# Shaping a minibinder against a YgjP-like metallopeptidase domain

The target, a YgjP-like metallopeptidase domain-containing protein from Actinomycetes: MRRMLDRLAAKEQRRRPSDEGLLERANELSARYLDNRARPVSVRWVENQHHRWGSCTPDHGTIRISTRLRGMPAWVVDYVIMHELVHLLVPSHGPRFWALVENYPRAERARGFLEGFSMASNGAAEDSGAPEEW

The starting binder, 87 residues long: MLEELADKLLEIAKKKLKQYAEKGLVKKYTPESLVDVIFPNGLSGIDEIIDKLLSKFYGIEEDEDARDEATNLFVEKFLKEIEKLQQ

The site includes target strands carrying Thr57, Thr62 and Arg64, and loops carrying Gln49, His50, His51, Arg52 and His60. The binder faces it mainly with helices 3 and 4, while helix 2 lies near the target's acidic tail. Every structure and change in binding here is computed, not measured. Each mutant is built from, and compared with, the best so far: the working design.

## D51E, V75A and E83D

Binder Val75, in helix 4, packs against target His51; Asp51 (helix 3) and Glu83 (helix 4) have no lasting contacts. Do these replacements damage predicted binding?

They do; it suffers. No reliable pose emerges. Alanine may be too small to cover His51, but the replacements cannot be judged separately.

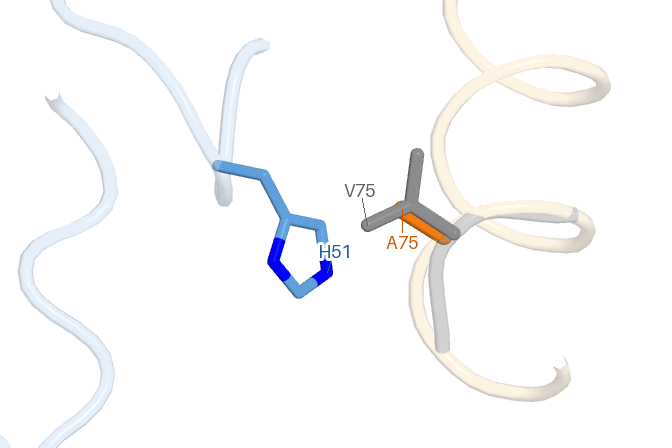
V75A overlaid on the earlier pose beside His51, with the old side chain gray, the new one orange and target residues blue. Only one of the repeated predictions is pictured each time, with dashes for its possible hydrogen bonds; the text goes by what most predictions agree on, which may be fewer bonds.

## N41T

Binder Asn41, in a loop, grazes target Ser92 and His93. Does N41T favour binding or disfavour it?

Neither, the prediction suggests. Threonine finds no regular partner, so the original contact probably matters little.

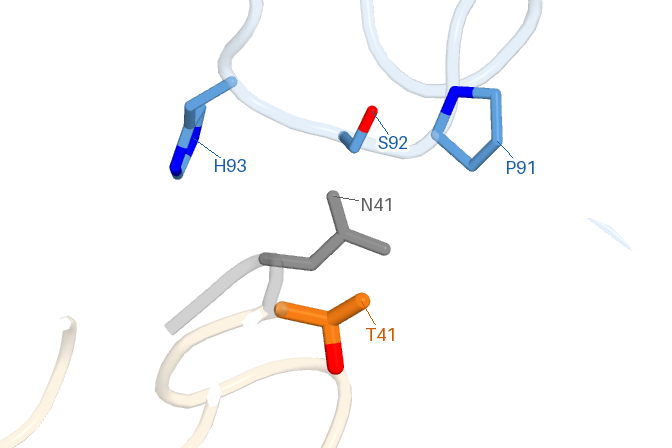
N41T near target Pro91, Ser92 and His93.

## V75R

Here only the binder's valine against target His51 changes. Is V75R likely to strengthen binding?

No, it probably weakens it. The mutant cannot be placed with confidence. A long, charged side chain may be a poor substitute for a compact hydrophobic one against the histidine ring.

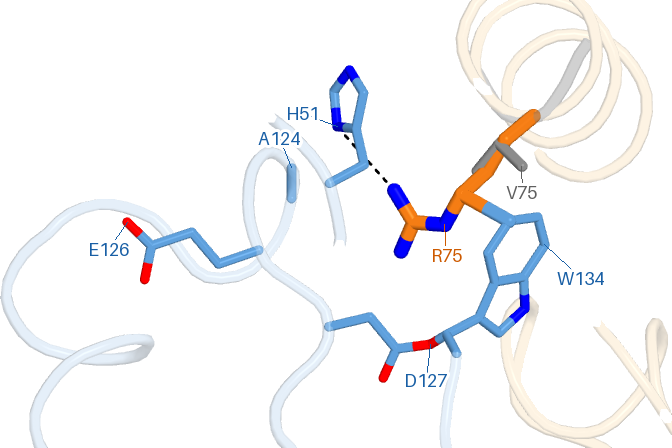
V75R with target His51, Glu126, Asp127 and Trp134.

## E32A

Binder Glu32, in helix 2, sits near the like charge of target Asp127. Which better describes the E32A mutant: a stronger binder than the working design, or a weaker one?

Neither; it is predicted to bind equivalently. Alanine removes the charge and makes no persistent contact, suggesting that the repulsion costs little.

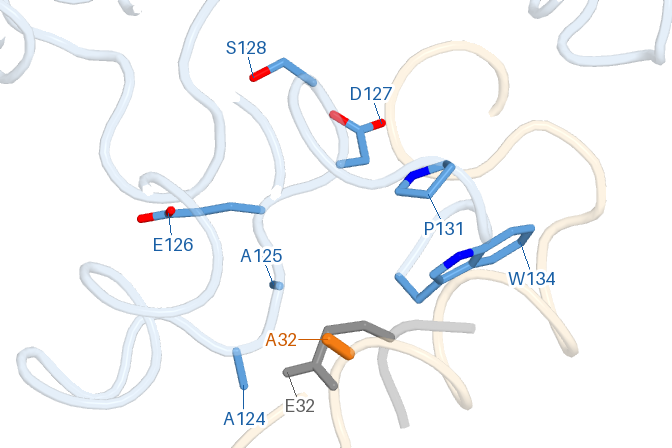
E32A near target Glu126, Asp127 and Ser128.

## E32Q

The same binder glutamate near target Asp127 becomes an amide of similar size. Should we expect E32Q to boost binding?

No, expect no real change. Glutamine rests against target Pro131 without evident benefit. The starting sequence remains the working design.

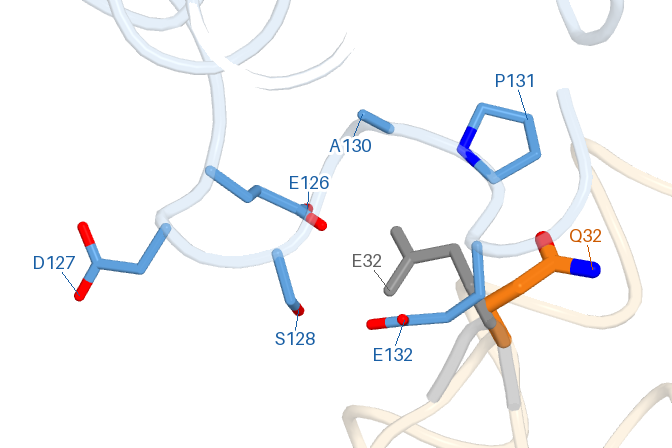
E32Q near target Asp127 and Pro131.

## D47E

Binder Asp47, in helix 3, forms a salt bridge with target Arg52. Does D47E harm modelled binding?

It does, and no trustworthy pose is found. Since the charge is preserved, the likely trouble is reach: an extra methylene may misplace the carboxylate.

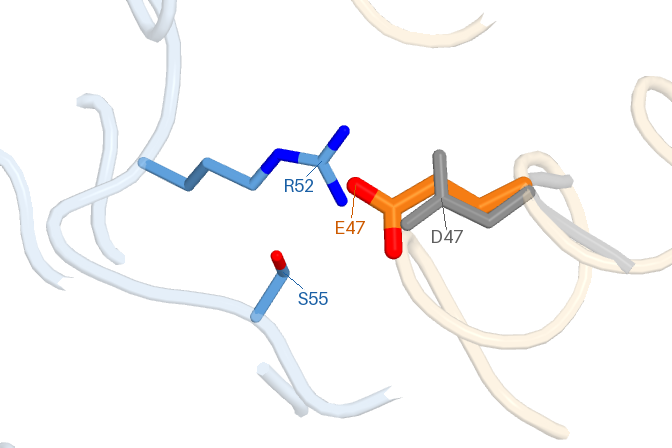
D47E overlaid on the earlier pose, with target Arg52 and Ser55.

## N41W, D65Y and L79Y

The binder's loop residue Asn41 brushes target Ser92 and His93. In helix 4, Asp65 pairs with target Arg64, and Leu79 just reaches target His51. Do aromatics at these positions favour binding or disfavour it?

They are predicted to disfavour it. The pose is uncertain, so we cannot tell whether added bulk, the removed acid or something else is responsible.

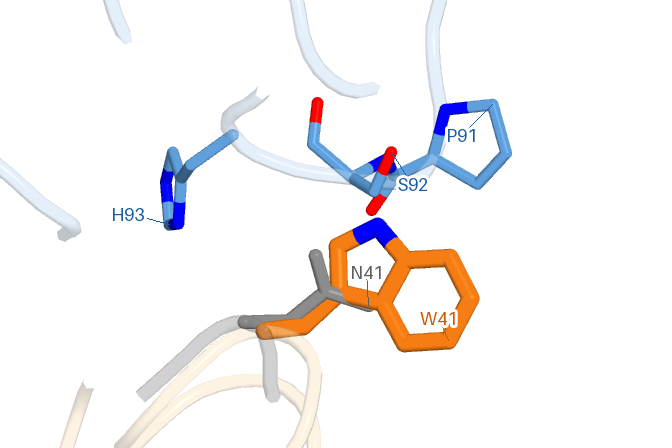
N41W overlaid on the earlier pose, with target Pro91, Ser92 and His93.

## E62Y

Binder Glu62, in the loop before helix 4, lies against target His60. Is E62Y likely to strengthen binding?

Yes, the predicted gain is large, and this becomes the working design. Tyrosine also packs on His60, where its flat ring plausibly offers a better surface. Elsewhere, binder Glu32 settles against target Ala125 and Glu126, and binder Arg67 is no longer close to the like charge of target Arg52.

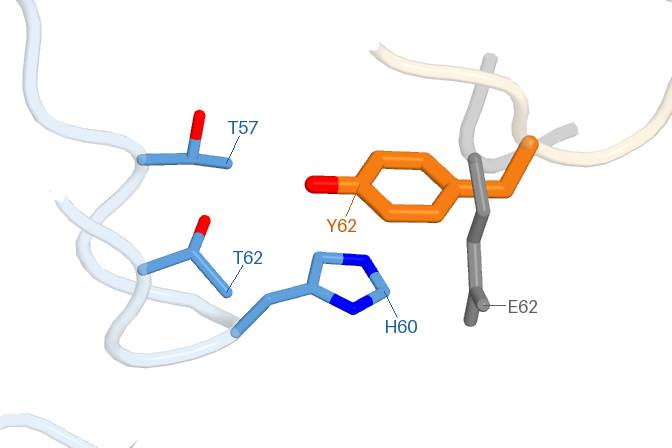
E62Y with target Thr57, His60 and Thr62.

## S33N, D36E and T71V

In binder helix 2, Ser33 has no regular partner and Asp36 lies near target Glu133; Thr71, in helix 4, skims target Arg52. Is this mutant a stronger binder or a weaker one?

Neither; it is computed to be about equal and is set aside. Binder Glu36 packs against target Glu132 and Glu133 and hydrogen-bonds to the latter's backbone, but brings acid close to acid. Asn33 and Val71 make only glancing contacts, and binder Glu76 leaves target His51. Gains and losses may cancel.

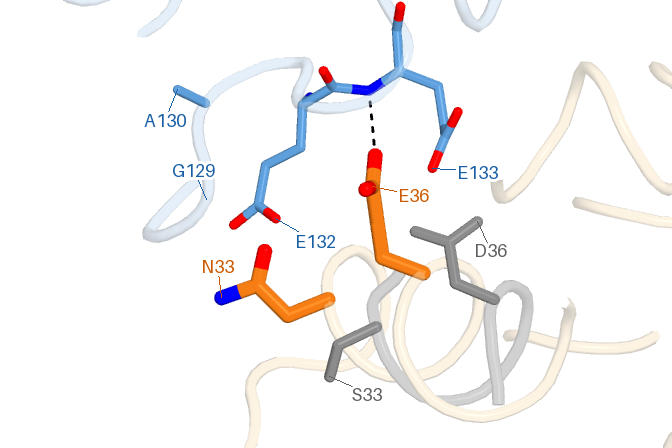
D36E and S33N with target Gly129, Ala130, Glu132 and Glu133.

## D68L

Binder Asp68, in helix 4, hydrogen-bonds to target Gln49 and forms salt bridges with target Arg52 and Arg64. Should we expect D68L to boost binding?

No, expect a steep decline. Leucine packs on target Val46 and Gln49 but cannot balance the arginines, and binder Glu64 loses its hydrogen bond to target Thr57. This spot seems to need charge more than hydrophobic surface.

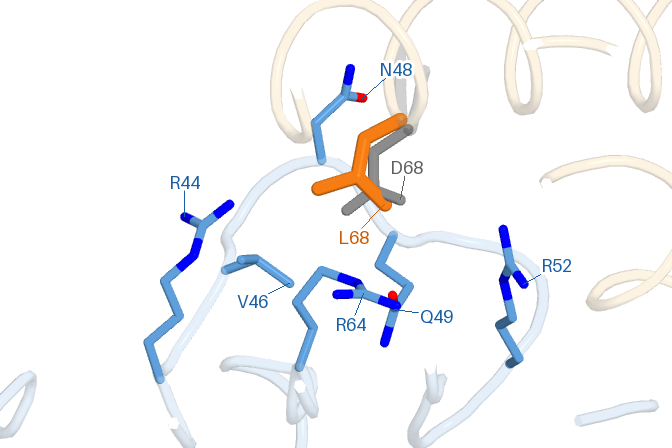
D68L with target Val46, Gln49, Arg52 and Arg64.

## Y62N

The binder's loop tyrosine rests on target His60. Does Y62N damage predicted binding?

It does, severely. Asparagine still touches His60 and even hydrogen-bonds to it, but the pose shifts and binder Glu32 leaves target Ala125 and Glu126. A hydrogen bond apparently cannot make up for the ring.

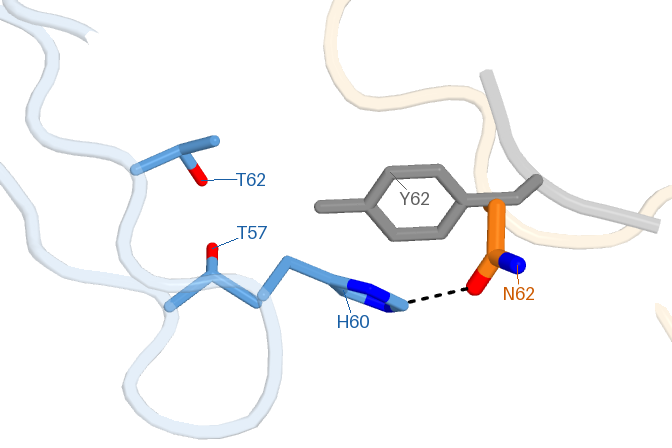
Y62N with target Thr57, His60 and Thr62.

## D47G

Binder Asp47, the partner of target Arg52, loses its side chain. Does D47G favour binding or disfavour it?

It strongly disfavours it in the model, leaving no dependable pose. Glycine cannot form the salt bridge and may loosen helix 3. Taken with D47E, this suggests that both charge and length matter.

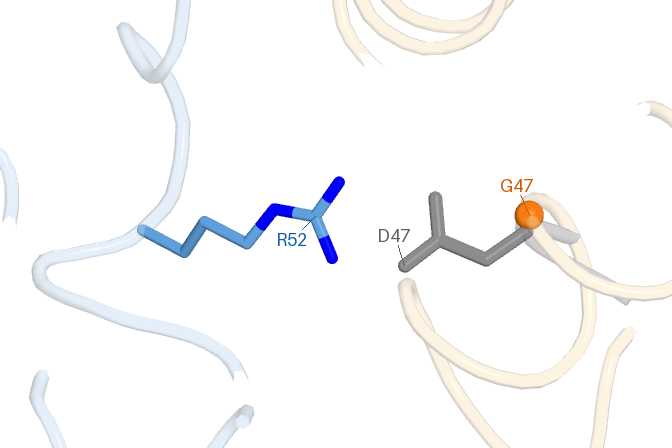
D47G overlaid on the earlier pose, with target Arg52.

## E32M, L43F and E64D

Binder Glu32 contacts target Ala125 and Glu126, and Leu43, in helix 3, packs on target His51 and Arg52. Binder Glu64, in helix 4, hydrogen-bonds to target Thr57 and Thr62 and pairs with target Arg64. Are these replacements likely to strengthen binding?

Yes, a gain is predicted, and all three enter the working design. Phe43 and Asp64 keep those partners, Phe43's backbone hydrogen-bonds to target Glu133, and Met32 has no stable contact. The pose shifts: binder Tyr62, Asp68 and Glu69 gain hydrogen bonds to target Thr62, Ser55 and Asn48 respectively, while binder Asp65 parts from target Arg64. Closer polar pairing may explain the gain, but no single replacement can claim it.

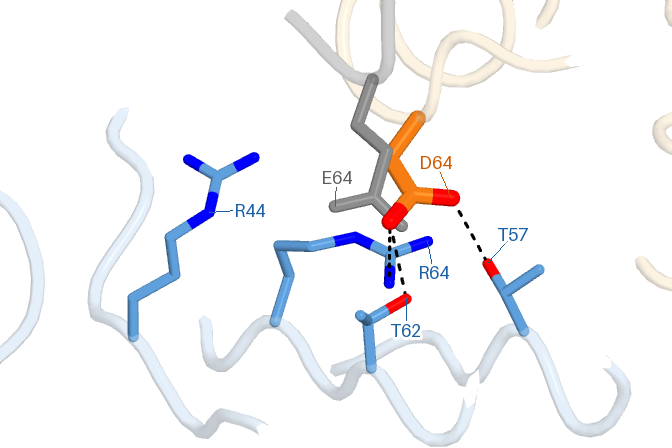
E64D with target Arg44, Thr57, Thr62 and Arg64.

## F43K, D64A and D65A

Binder Phe43 covers target His51 and Arg52, binder Asp64 holds target Thr57, Thr62 and Arg64, and binder Asp65 now pairs with target Arg44. Is this mutant a stronger binder or a weaker one?

A much weaker one, by prediction, with no convincing pose. Removing acids and adding lysine plausibly suits an arginine-rich surface poorly, though the individual effects are unknown.

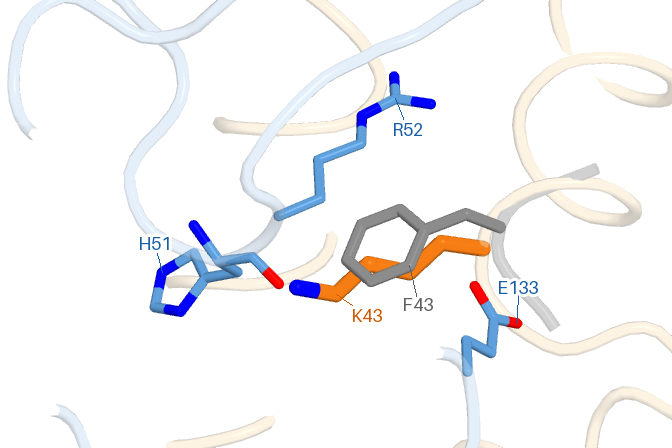
F43K overlaid on the earlier pose, with target His51, Arg52 and Glu133.

## N72D

Binder Asn72, in helix 4, only lightly touches target Asn48, His50 and His51. Should we expect N72D to boost binding?

Yes, a boost is likely, and we carry it forward. Aspartate packs against target Asn48, Gln49 and His50, hydrogen-bonding to both the backbone and side chain of His50. A carboxylate probably accepts these bonds better than an amide. Binder Phe43 also reaches target Trp134.

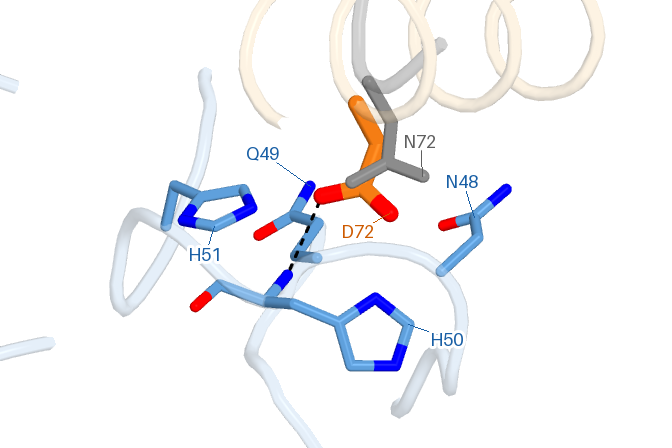
N72D with target Asn48, Gln49, His50 and His51.

## Y62E

Binder Tyr62 packs on target His60 and hydrogen-bonds to target Thr62. Does restoring glutamate damage predicted binding?

It does. Glutamate still meets His60 but lacks the bond to Thr62, and binder Glu69 and Asp72 lose hold of target Asn48. Tyrosine outperforms both alternatives tried, consistent with a preference for its ring.

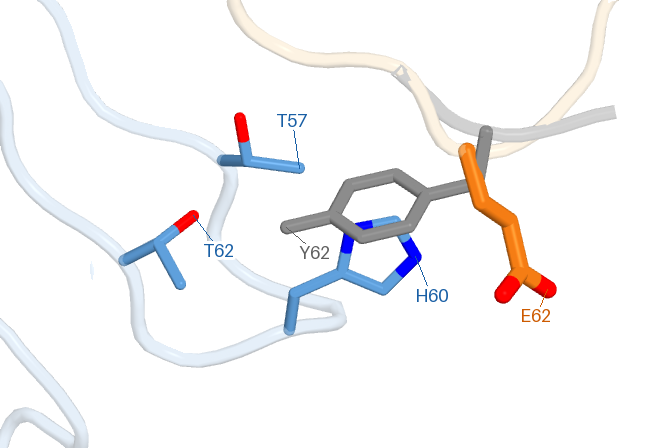
Y62E with target Thr57, His60 and Thr62.

## T30L, D47L and D64Q

Binder Thr30, in a loop, has no consistent contact. Binder Asp47 pairs with target Arg52, and binder Asp64 with target Arg64 and the nearby threonines. Do these replacements favour binding or disfavour it?

They are predicted to disfavour it heavily, and no credible pose remains. Losing the acids opposite the arginines is a plausible cause, although this mutant isolates neither.

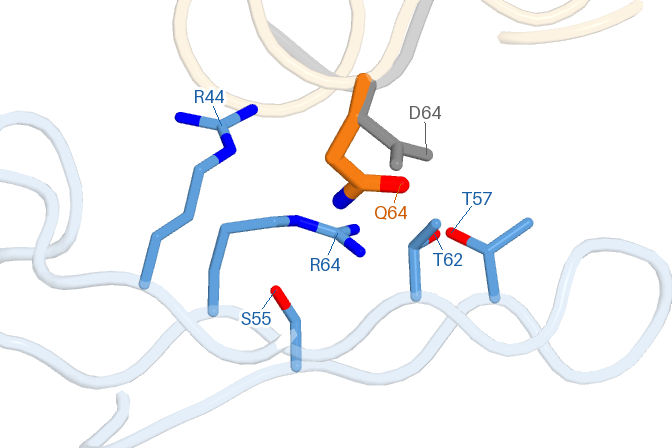
D64Q overlaid on the earlier pose, with target Thr57, Thr62 and Arg64.

## E69D

Binder Glu69, in helix 4, hydrogen-bonds to target Asn48. Is E69D likely to strengthen binding?

No, it is probably neutral, and glutamate stays. Aspartate keeps the bond and adds packing against Asn48, so either length seems to serve.

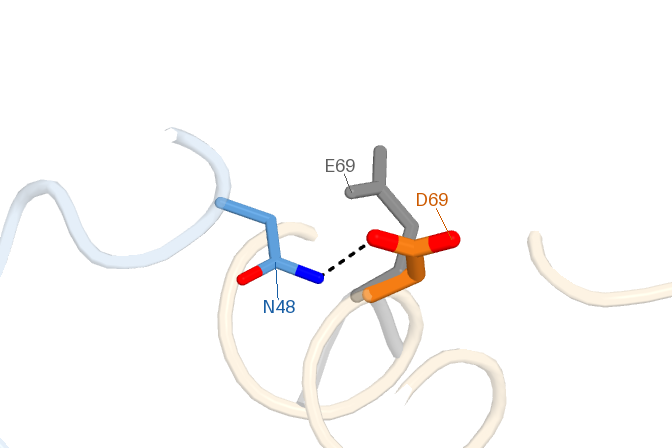
E69D with target Asn48.

## What this target wants

The best design carries E32M, L43F, E62Y, E64D and N72D. It is predicted to bind far better than the start, with a confidently modelled interface.

Its sequence: MLEELADKLLEIAKKKLKQYAEKGLVKKYTPMSLVDVIFPNGFSGIDEIIDKLLSKFYGIEYDDDARDEATDLFVEKFLKEIEKLQQ

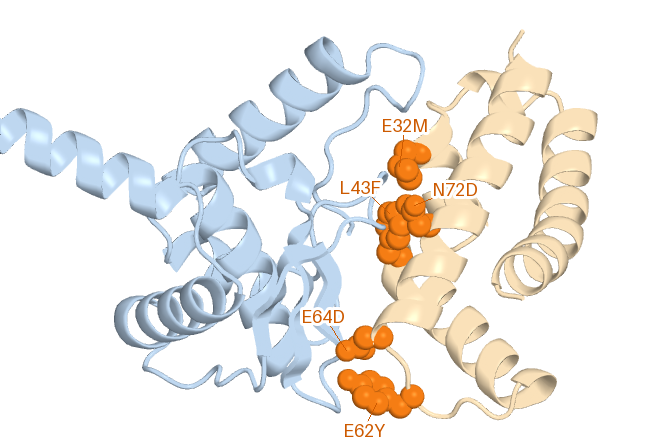
The final complex, with the target pale blue, the binder pale orange and side chains that differ from the start as orange spheres.

The predictions favour binder acids facing the target's arginines: Asp47 against Arg52, and Asp68 between Arg52 and Arg64. Binder Asp64 and Asp65 pair with target Arg64 and Arg44, though neither was changed alone. Binder Asp72 suits the hydrogen-bond donors of target His50, while position 69 accepts either acid.

Against the target's other histidines, the predictions favour rings and hydrophobic packing: binder Tyr62 on His60, and Val75 on His51. Binder Phe43 also covers His51, although its benefit was never isolated. Binder positions 32 and 41 tolerate the modest single replacements tried.

The changes to avoid, on these predictions, are lengthening or removing the acid at binder position 47, making 68 hydrophobic, putting arginine at 75, and trading the tyrosine at 62 for a smaller polar residue.